Student: The target is a cytosolic protein from Lacticaseibacillus, possibly just one domain of it.

Target sequence: METYNDVLKLLKRYGTYVHLGKRLYDMELVAIELDRLHKTGLLENSDYARAKIILNHAHEEEVRNPLKLTTRRKDTDDR

Starting nanobody, numbered sequentially: QVQLVESGGGLVQPGGSLRLSCAASGSTFYVLVMGWYRQAPGKQRELVAHITIIGHTNYADSVKGRFTISRDNAKNTVYLQMNSLKPEDTAVYYCNEERVERRGGVYRPVDGYDSWGQGTQVTVSS

The two are predicted to dock like this:
């Protein structure tokens, strides 16, 4: 598990889909869902810790440089 | 349904302070974004500040350094601390929320015609 998309795939395996169309808001919901899965015991500590690190890096990058060079028009709500 | 209740407005002298609050009542949901807007007579409603569920804030340039937004997620309450108030801050202040629900593992927006409160009057007058 190395990328933000891998974190999304992890959530999908637990039956969670996060796609509101705004990346910062999606990432905030992903954080909430990771905490829920960990708190309920479904997600073990090692996967939780790694997923949180990946998410924090992706969130920090999105704050600094929102939607930098993607071609997805639906996801380009800034600049 | 879901209701937003603003409070804490009033009459204050220039340089004074007020603390606004807005509490949501209603169904279980996640409040992703809480914000404060203001509207002076004859003007358009403008963003003052907003704060996300994880605490990321944004401010209008006209209030930076004077106003502070914060939220208490346990109470679904947003606050606006207004310091160094000026006559141009005179307006009706409204809170707004972007809400989502989780149903069947899917997050979806909660549509709410009543996502705006009725407002609280702030008057800054010498």
């Amino acid at each position: 598990m190395e990328t933000y998309n891998d974190v999304l795939k992890l959530l999908k395996r637990y039956g969670t889909y996060v796609h509101l169309g705004k990346r910062l808001y999606d990432m905030e919901l992903v954080a909430i869902e990771l905490d829920r899965l960990h708190k309920t015991g479904l997600l073990e500590n090692s996967d939780y810790a790694r997923a949180k690190i990946i998410l924090n890096h992706a969130h920090e990058e999105e704050v600094r440089n929102p939607l930098k060079l993607t071609t997805r028009r639906k996801d380009t709500d800034d600049r | 349904q879901v209701q937003l209740v603003e409070s804490g407005g009033g009459l204050v002298q220039p340089g004074g302070s007020l603390r606004l609050s807005c509490a949501a009542s209603g169904s279980t949901f996640y409040v992703l974004v809480m914000g404060w807007y203001r509207q002076a007579p004859g003007k358009q409603r403008e963003l003052v500040a907003h704060i996300t569920i994880i605490g990321h804030t944004n401010y209008a340039d006209s209030v930076k350094g004077r106003f502070t937004i914060s939220r208490d997620n346990a109470k679904n309450t947003v606050y606006l601390q207004m310091n160094s108030l000026k006559p141009e801050d005179t307006a009706v202040y409204y809170c707004n929320e972007e809400r989502v629900e989780r149903r069947g593992g899917v997050y979806r927006p909660v549509d709410g015609y009543d996502s705006w409160g009725q407002g609280t009057q702030v008057t800054v007058s010498s």

Tutor: All structures and binding effects here are predictions from computer-generated interfaces, not measurements.

Student: With the starting nanobody as the template, is Gly105Leu likely to gain or lose affinity?

Tutor: It is predicted to lose affinity. Gly105, in CDR3, makes a backbone-to-backbone hydrogen bond with the target's Tyr17, whereas the leucine variant has no reliable pose. Glycine may allow a backbone shape or close approach that leucine hinders.

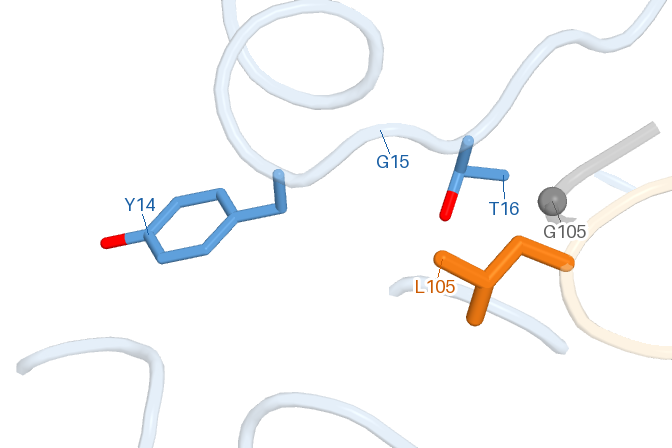
Gly105Leu near target Tyr14, Gly15 and Thr16, with the old side chain gray, the new one orange and target residues blue. Here and below, any dashes link polar atoms that lie close in one sampled model; the text follows the consensus of the predictions, so the two can differ.

Student: Hypothetically, would Thr52Val make binding worse or better?

Tutor: Worse, by prediction. Thr52, in CDR2, touches and hydrogen-bonds to the target's Glu28, and with valine no convincing pose emerges. Valine has nearly the same shape but lacks the hydroxyl, so that polar group probably matters.

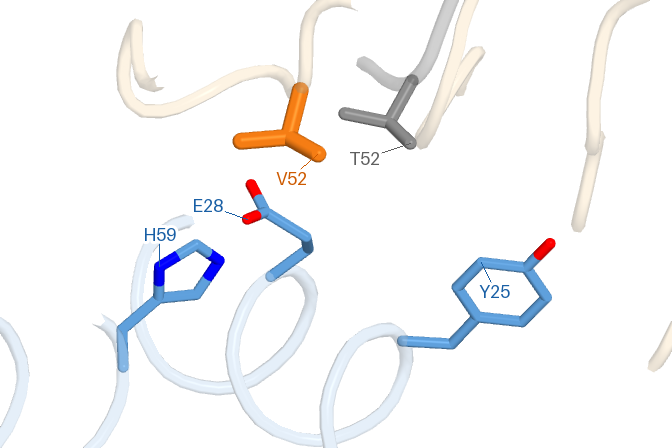
Thr52Val with target Tyr25, Glu28 and His59.

Student: Is Leu32Ile/Ile54Leu a weaker or stronger partner for the target?

Tutor: Stronger in the model, so it becomes the template. In CDR1, Ile32 lies against the target's Tyr25 and Leu29, as leucine did. In CDR2, position 54 leaves target His59 but stays on Glu28, adding a backbone hydrogen bond to it. The pose also shifts, and this step cannot apportion the credit.

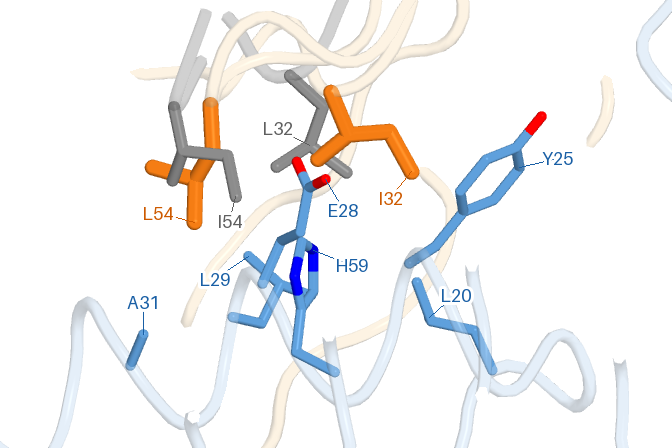
Leu32Ile/Ile54Leu with target Tyr25, Glu28, Leu29 and His59.

Student: Would Tyr30Leu/Leu54Phe/Gly105Ile be a stronger or weaker candidate?

Tutor: Far weaker, the predictions suggest. In the template, CDR1's Tyr30 grazes target Ile32, Leu54 holds Glu28 and Gly105 pairs with Tyr17. The variant cannot be placed with confidence. Replacing the glycine is a plausible cause, but the other substitutions may contribute.

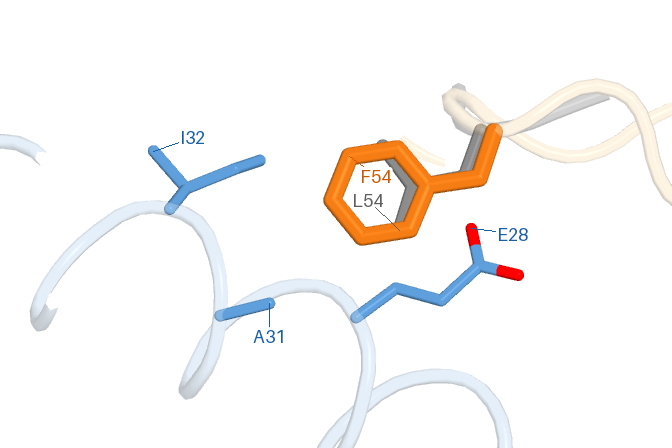
Leu54Phe with target Glu28, Ala31 and Ile32.

Student: What's the verdict on Gly105Tyr?

Tutor: Very unfavourable, with much weaker predicted binding. The glycine's backbone pairing with target Tyr17 again gives way to an uncertain pose. An aromatic ring seems no easier to accommodate here than a branched chain.

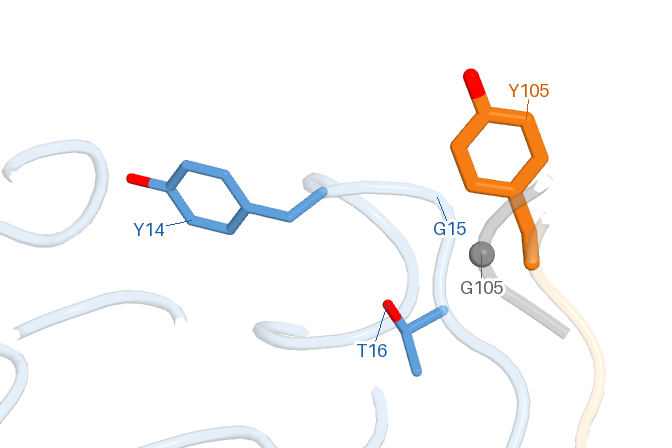
Gly105Tyr with target Tyr14, Gly15 and Thr16.

Student: Is Arg108Lys likely to gain or lose affinity?

Tutor: Likely neither; predicted affinity holds, and the template keeps arginine. Both side chains are positive and only brush the target's Leu20, so little changes at this CDR3 position.

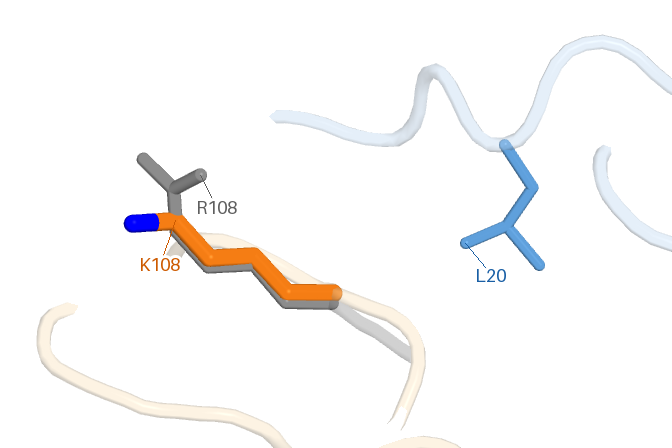
Arg108Lys with target Leu20.

Student: Would Ile53Leu/Glu98Ile make binding worse or better?

Tutor: Worse, as modelled. In CDR2, Leu53 keeps isoleucine's contact with target Ile32 but loses both the packing and the backbone hydrogen bond with Glu28. In CDR3, Glu98 only skims target Lys22 and Tyr25, while Ile98 rests on Tyr25. The pose shifts, and the looser hold on Glu28 may outweigh the new packing.

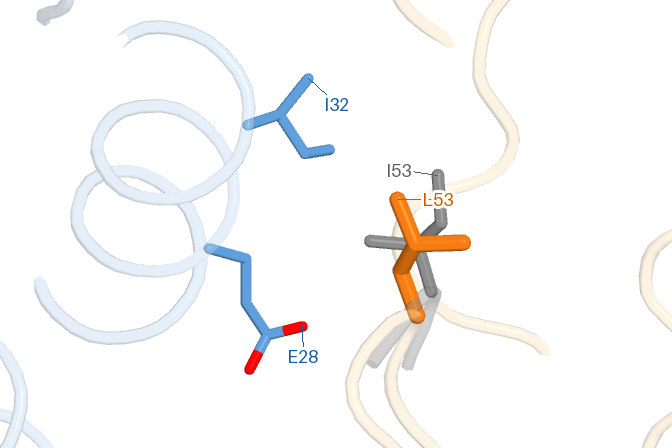
Ile53Leu with target Glu28 and Ile32.

Student: Is Glu98Arg a weaker or stronger partner?

Tutor: It is computed to be stronger, and it becomes the template. Position 98 trades its faint contacts with Lys22 and Tyr25 for packing on the target's Arg79. Two positive residues are an unlikely match, so this contact doesn't readily explain the gain.

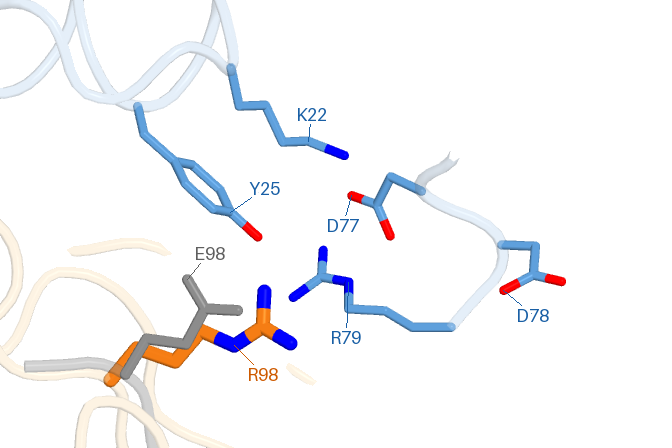
Glu98Arg with target Lys22, Tyr25, Asp78 and Arg79.

Student: Would Pro109Tyr be a stronger or weaker candidate?

Tutor: Stronger, according to the model, and it is carried forward. Proline and tyrosine at this CDR3 position both sit against the target's Leu20. The aromatic ring may cover that hydrophobic side chain better, or removing proline may let the loop settle.

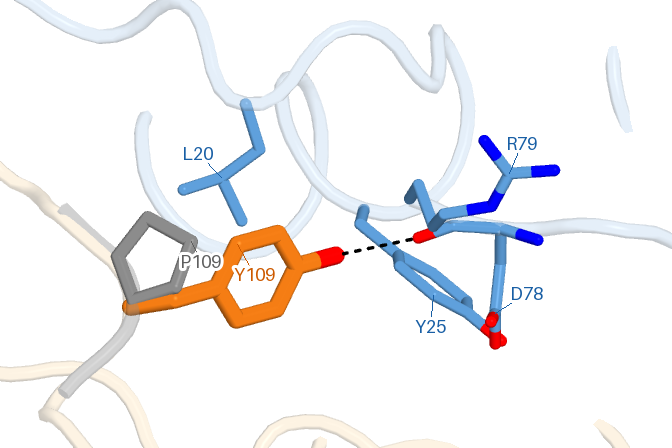
Pro109Tyr with target Leu20, Tyr25, Asp78 and Arg79.

Student: What's the verdict on Thr52Met/Asn58Thr?

Tutor: Unfavourable, with weaker predicted binding. Met52 spreads across target Leu24, Tyr25 and Glu28 but forfeits threonine's hydrogen bond to Glu28. CDR2's position 58 makes no lasting contact either way. Elsewhere, binder Arg98 gains a hydrogen bond to Tyr25 and Arg102 packs against Glu33, while Tyr107 leaves Thr16. Extra packing apparently cannot replace the hydroxyl, though Asn58Thr isn't tested alone.

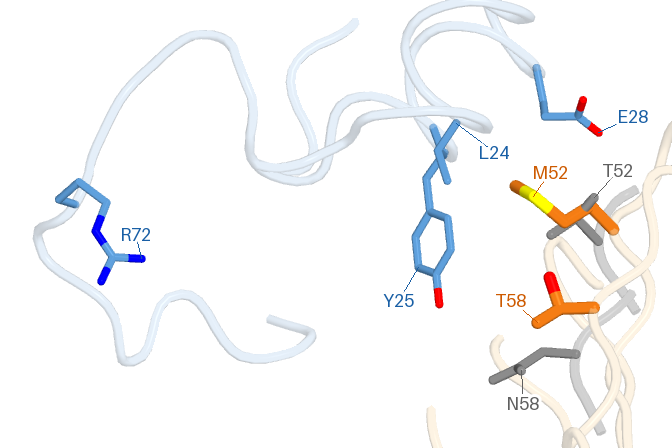
Thr52Met/Asn58Thr with target Leu24, Tyr25 and Glu28.

Student: Is Tyr107Arg likely to gain or lose affinity?

Tutor: It is expected to lose a great deal. Tyr107, in CDR3, lies against target Thr16, Val18, Leu29 and Glu33, pairs backbones with Tyr17 and hydrogen-bonds to Glu33. Arginine keeps much of this and forms a salt bridge with Glu33, but comes near the target's positive Arg36. Binder Arg102 loses its own bridge to Glu33 and its proximity to Arg36, while Tyr30 picks up Leu29 and Glu33. The bridge thus merely changes hands, and a neutral ring probably suits this partly hydrophobic site better.

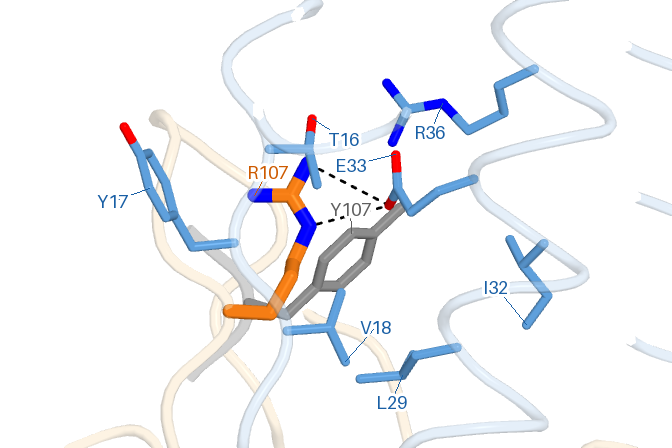
Tyr107Arg with target Tyr17, Val18, Leu29, Glu33 and Arg36.

Student: Would His56Val/Val106Ile/Arg108Gly make binding worse or better?

Tutor: Neither, by prediction, so the template stands. In CDR2, Val56 keeps histidine's contact with target Val63 but drops Leu24. In CDR3, Ile106 leans on Tyr17 as valine did, and position 108 still hardly reaches Leu20. Binder Thr52 gains contact with Tyr25, and Val100 with Leu29. These positions look tolerant, although opposing effects could cancel.

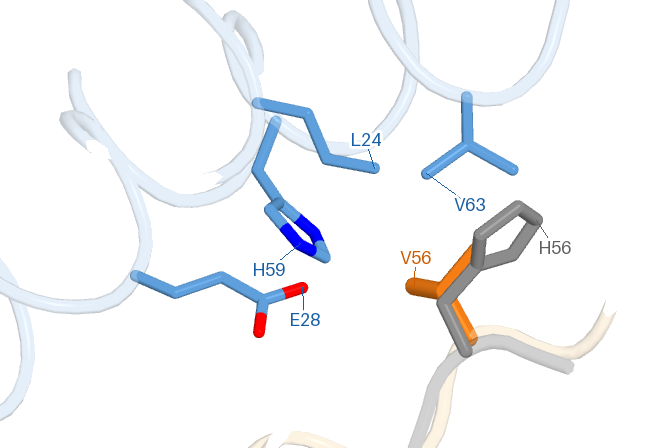
His56Val with target Leu24, Glu28, His59 and Val63.

Student: Is Val33Ile/Thr52Asn/Asn58Ser a weaker or stronger partner?

Tutor: Much weaker in the model. CDR1's position 33 stays on target Tyr25, position 58 still has no stable contact, and Asn52 preserves the packing and hydrogen bond with Glu28. However, the backbones of binder Ile53 and Leu54 lose their bonds to Glu28, and His56 leaves Val63, although Val100 gains Leu29. A donor at 52 may not suffice unless the whole loop sits properly, but no single substitution can be blamed.

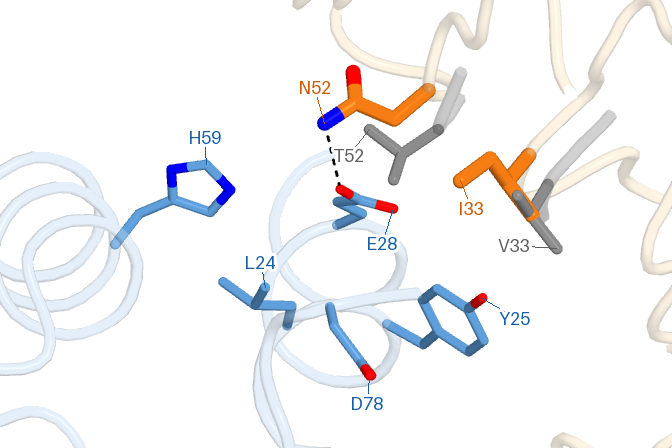
Thr52Asn and Val33Ile with target Leu24, Tyr25, Glu28 and His59.

Student: Would Thr52Ile/Arg102Gly/Tyr107Ile be a stronger or weaker candidate?

Tutor: It is predicted to be far weaker, and no dependable pose is found. The substitutions remove Thr52's hydroxyl at target Glu28, the CDR3 Arg102 side chain that bridges to Glu33, and Tyr107's ring and hydroxyl. Arg102's hydrogen bond to Thr16 is also at stake. Stripping polar anchors from both loops plausibly leaves too little to orient the nanobody.

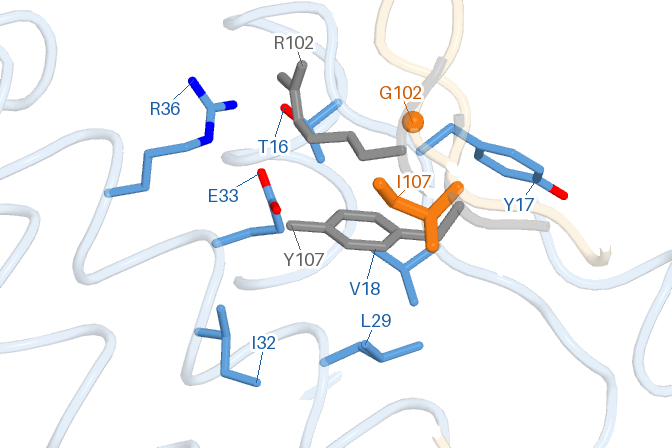
Tyr107Ile and Arg102Gly with target Thr16, Tyr17, Leu29, Glu33 and Arg36.

Student: What's the verdict on Ile32Leu?

Tutor: Unfavourable: modelled binding weakens, so Ile32 stays. Both residues touch target Tyr25 and Leu29, but with leucine the pose shifts, and binder Val100 gains contact with Leu29. This reversal isolates position 32, suggesting that isoleucine's shape fits the patch better and contributed to the earlier paired gain.

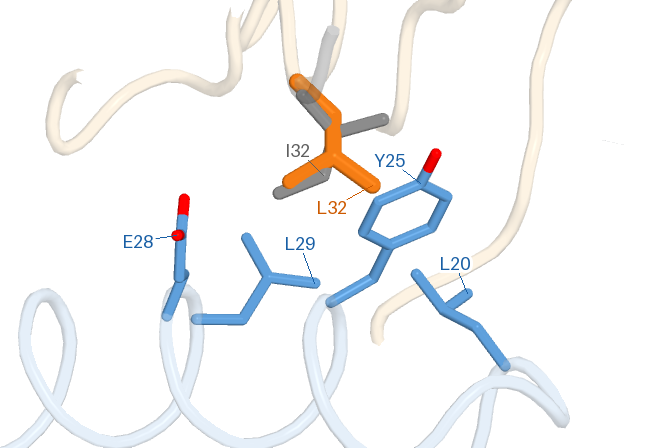
Ile32Leu with target Leu20, Tyr25, Glu28 and Leu29.

Student: Is Gly105Met likely to gain or lose affinity?

Tutor: A large loss is predicted. Methionine keeps the backbone bond with target Tyr17 and even adds packing on Gly15, so the contacts don't account for it. Since every replacement tried here fares badly, the loop may depend on glycine's conformational freedom.

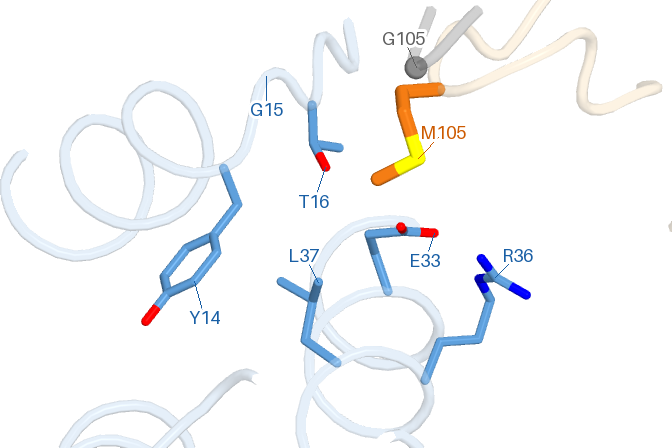
Gly105Met with target Tyr14, Gly15, Thr16 and Arg36.

Student: Would Met34Ala/Ile53Leu/His56Val make binding worse or better?

Tutor: Better, by prediction, making this the template. CDR1's position 34 has no steady hold on the target before or after. Leu53 gives up packing on target Glu28 but stays on Ile32 and, this time, keeps its backbone bond to Glu28. Val56 retains Val63 and drops Leu24, while binder Val100 gains Leu29 and Arg102 packs against Arg36. Ala34 might reposition the loops indirectly, but none of these substitutions is isolated.

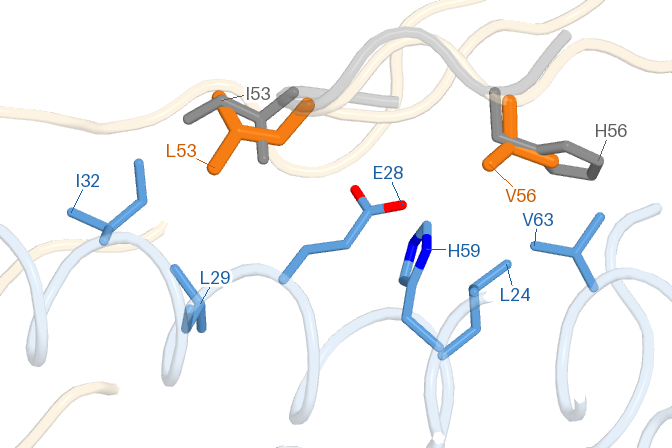
Ile53Leu and His56Val with target Leu24, Glu28, Ile32 and Val63.

Student: Is Val33Tyr a weaker or stronger partner?

Tutor: Apparently neither in the model, so valine stays. Both residues rest on the target's Tyr25. There seems to be room for a ring, but it finds no additional partner.

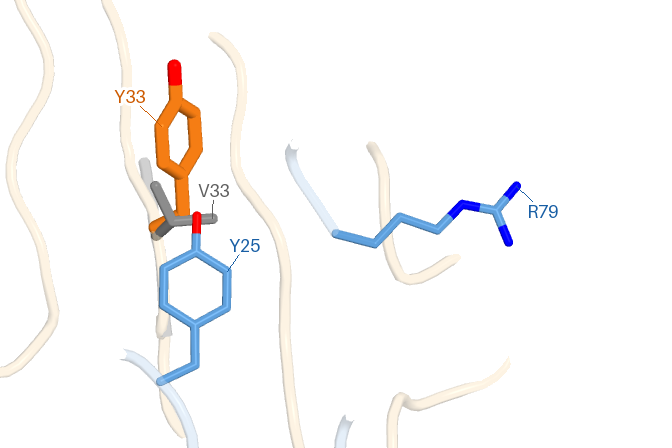
Val33Tyr with target Tyr25 and Arg79.

Student: Would Arg98His be a stronger or weaker candidate?

Tutor: It is predicted to be equivalent, and the template keeps arginine. Arg98 sits near the like charge of target Arg79, whereas histidine makes no consistent contact. The earlier gain therefore probably doesn't depend on a specific arginine interaction.

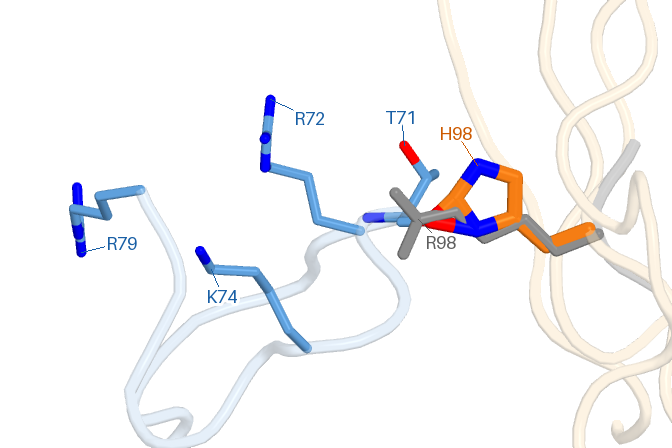
Arg98His with target Thr71, Arg72, Lys74 and Arg79.

Student: Which design is best overall?

Tutor: The current template, with Leu32Ile/Met34Ala/Ile53Leu/Ile54Leu/His56Val/Glu98Arg/Pro109Tyr. It is predicted to bind far better than the start, with a confidently modelled interface.

Final sequence: QVQLVESGGGLVQPGGSLRLSCAASGSTFYVIVAGWYRQAPGKQRELVAHITLLGVTNYADSVKGRFTISRDNAKNTVYLQMNSLKPEDTAVYYCNERRVERRGGVYRYVDGYDSWGQGTQVTVSS

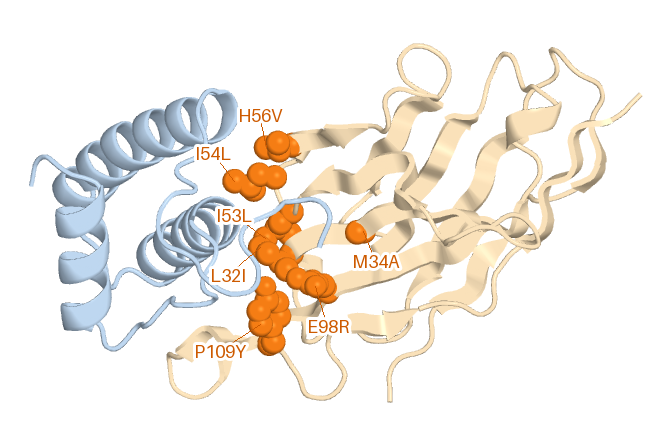
The final complex, with the target pale blue, the binder pale orange and side chains that differ from the start as orange spheres.

Student: What does this target want from a binder?

Tutor: The predictions favor polar anchors surrounded by well-fitted hydrophobic packing. Target Glu28 takes hydrogen bonds from binder Thr52 and the backbones of Leu53 and Leu54. Target Tyr17 pairs with the backbones of Gly105 and Tyr107, while Glu33 takes a hydrogen bond from Tyr107 and a salt bridge from Arg102.

Around these anchors, the models favor isoleucine at binder position 32 against Tyr25 and Leu29, and tyrosine at 109 against Leu20. Binder Val100 also covers Leu20 and Leu29, Tyr30 and Leu53 meet target Ile32, and Val56 meets Val63. At the target's tail, framework Leu47 touches Asp78 and binder Asp114 forms a salt bridge with Arg79, though neither is tested by substitution. Arginine or histidine serves at 98, and positions 33 and 108 tolerate some variety.

The predictions argue against replacing Gly105 with anything bulky, exchanging Thr52, swapping Tyr107's ring for a positive charge, or loosening CDR2's backbone hold on Glu28, even when the change adds contacts elsewhere.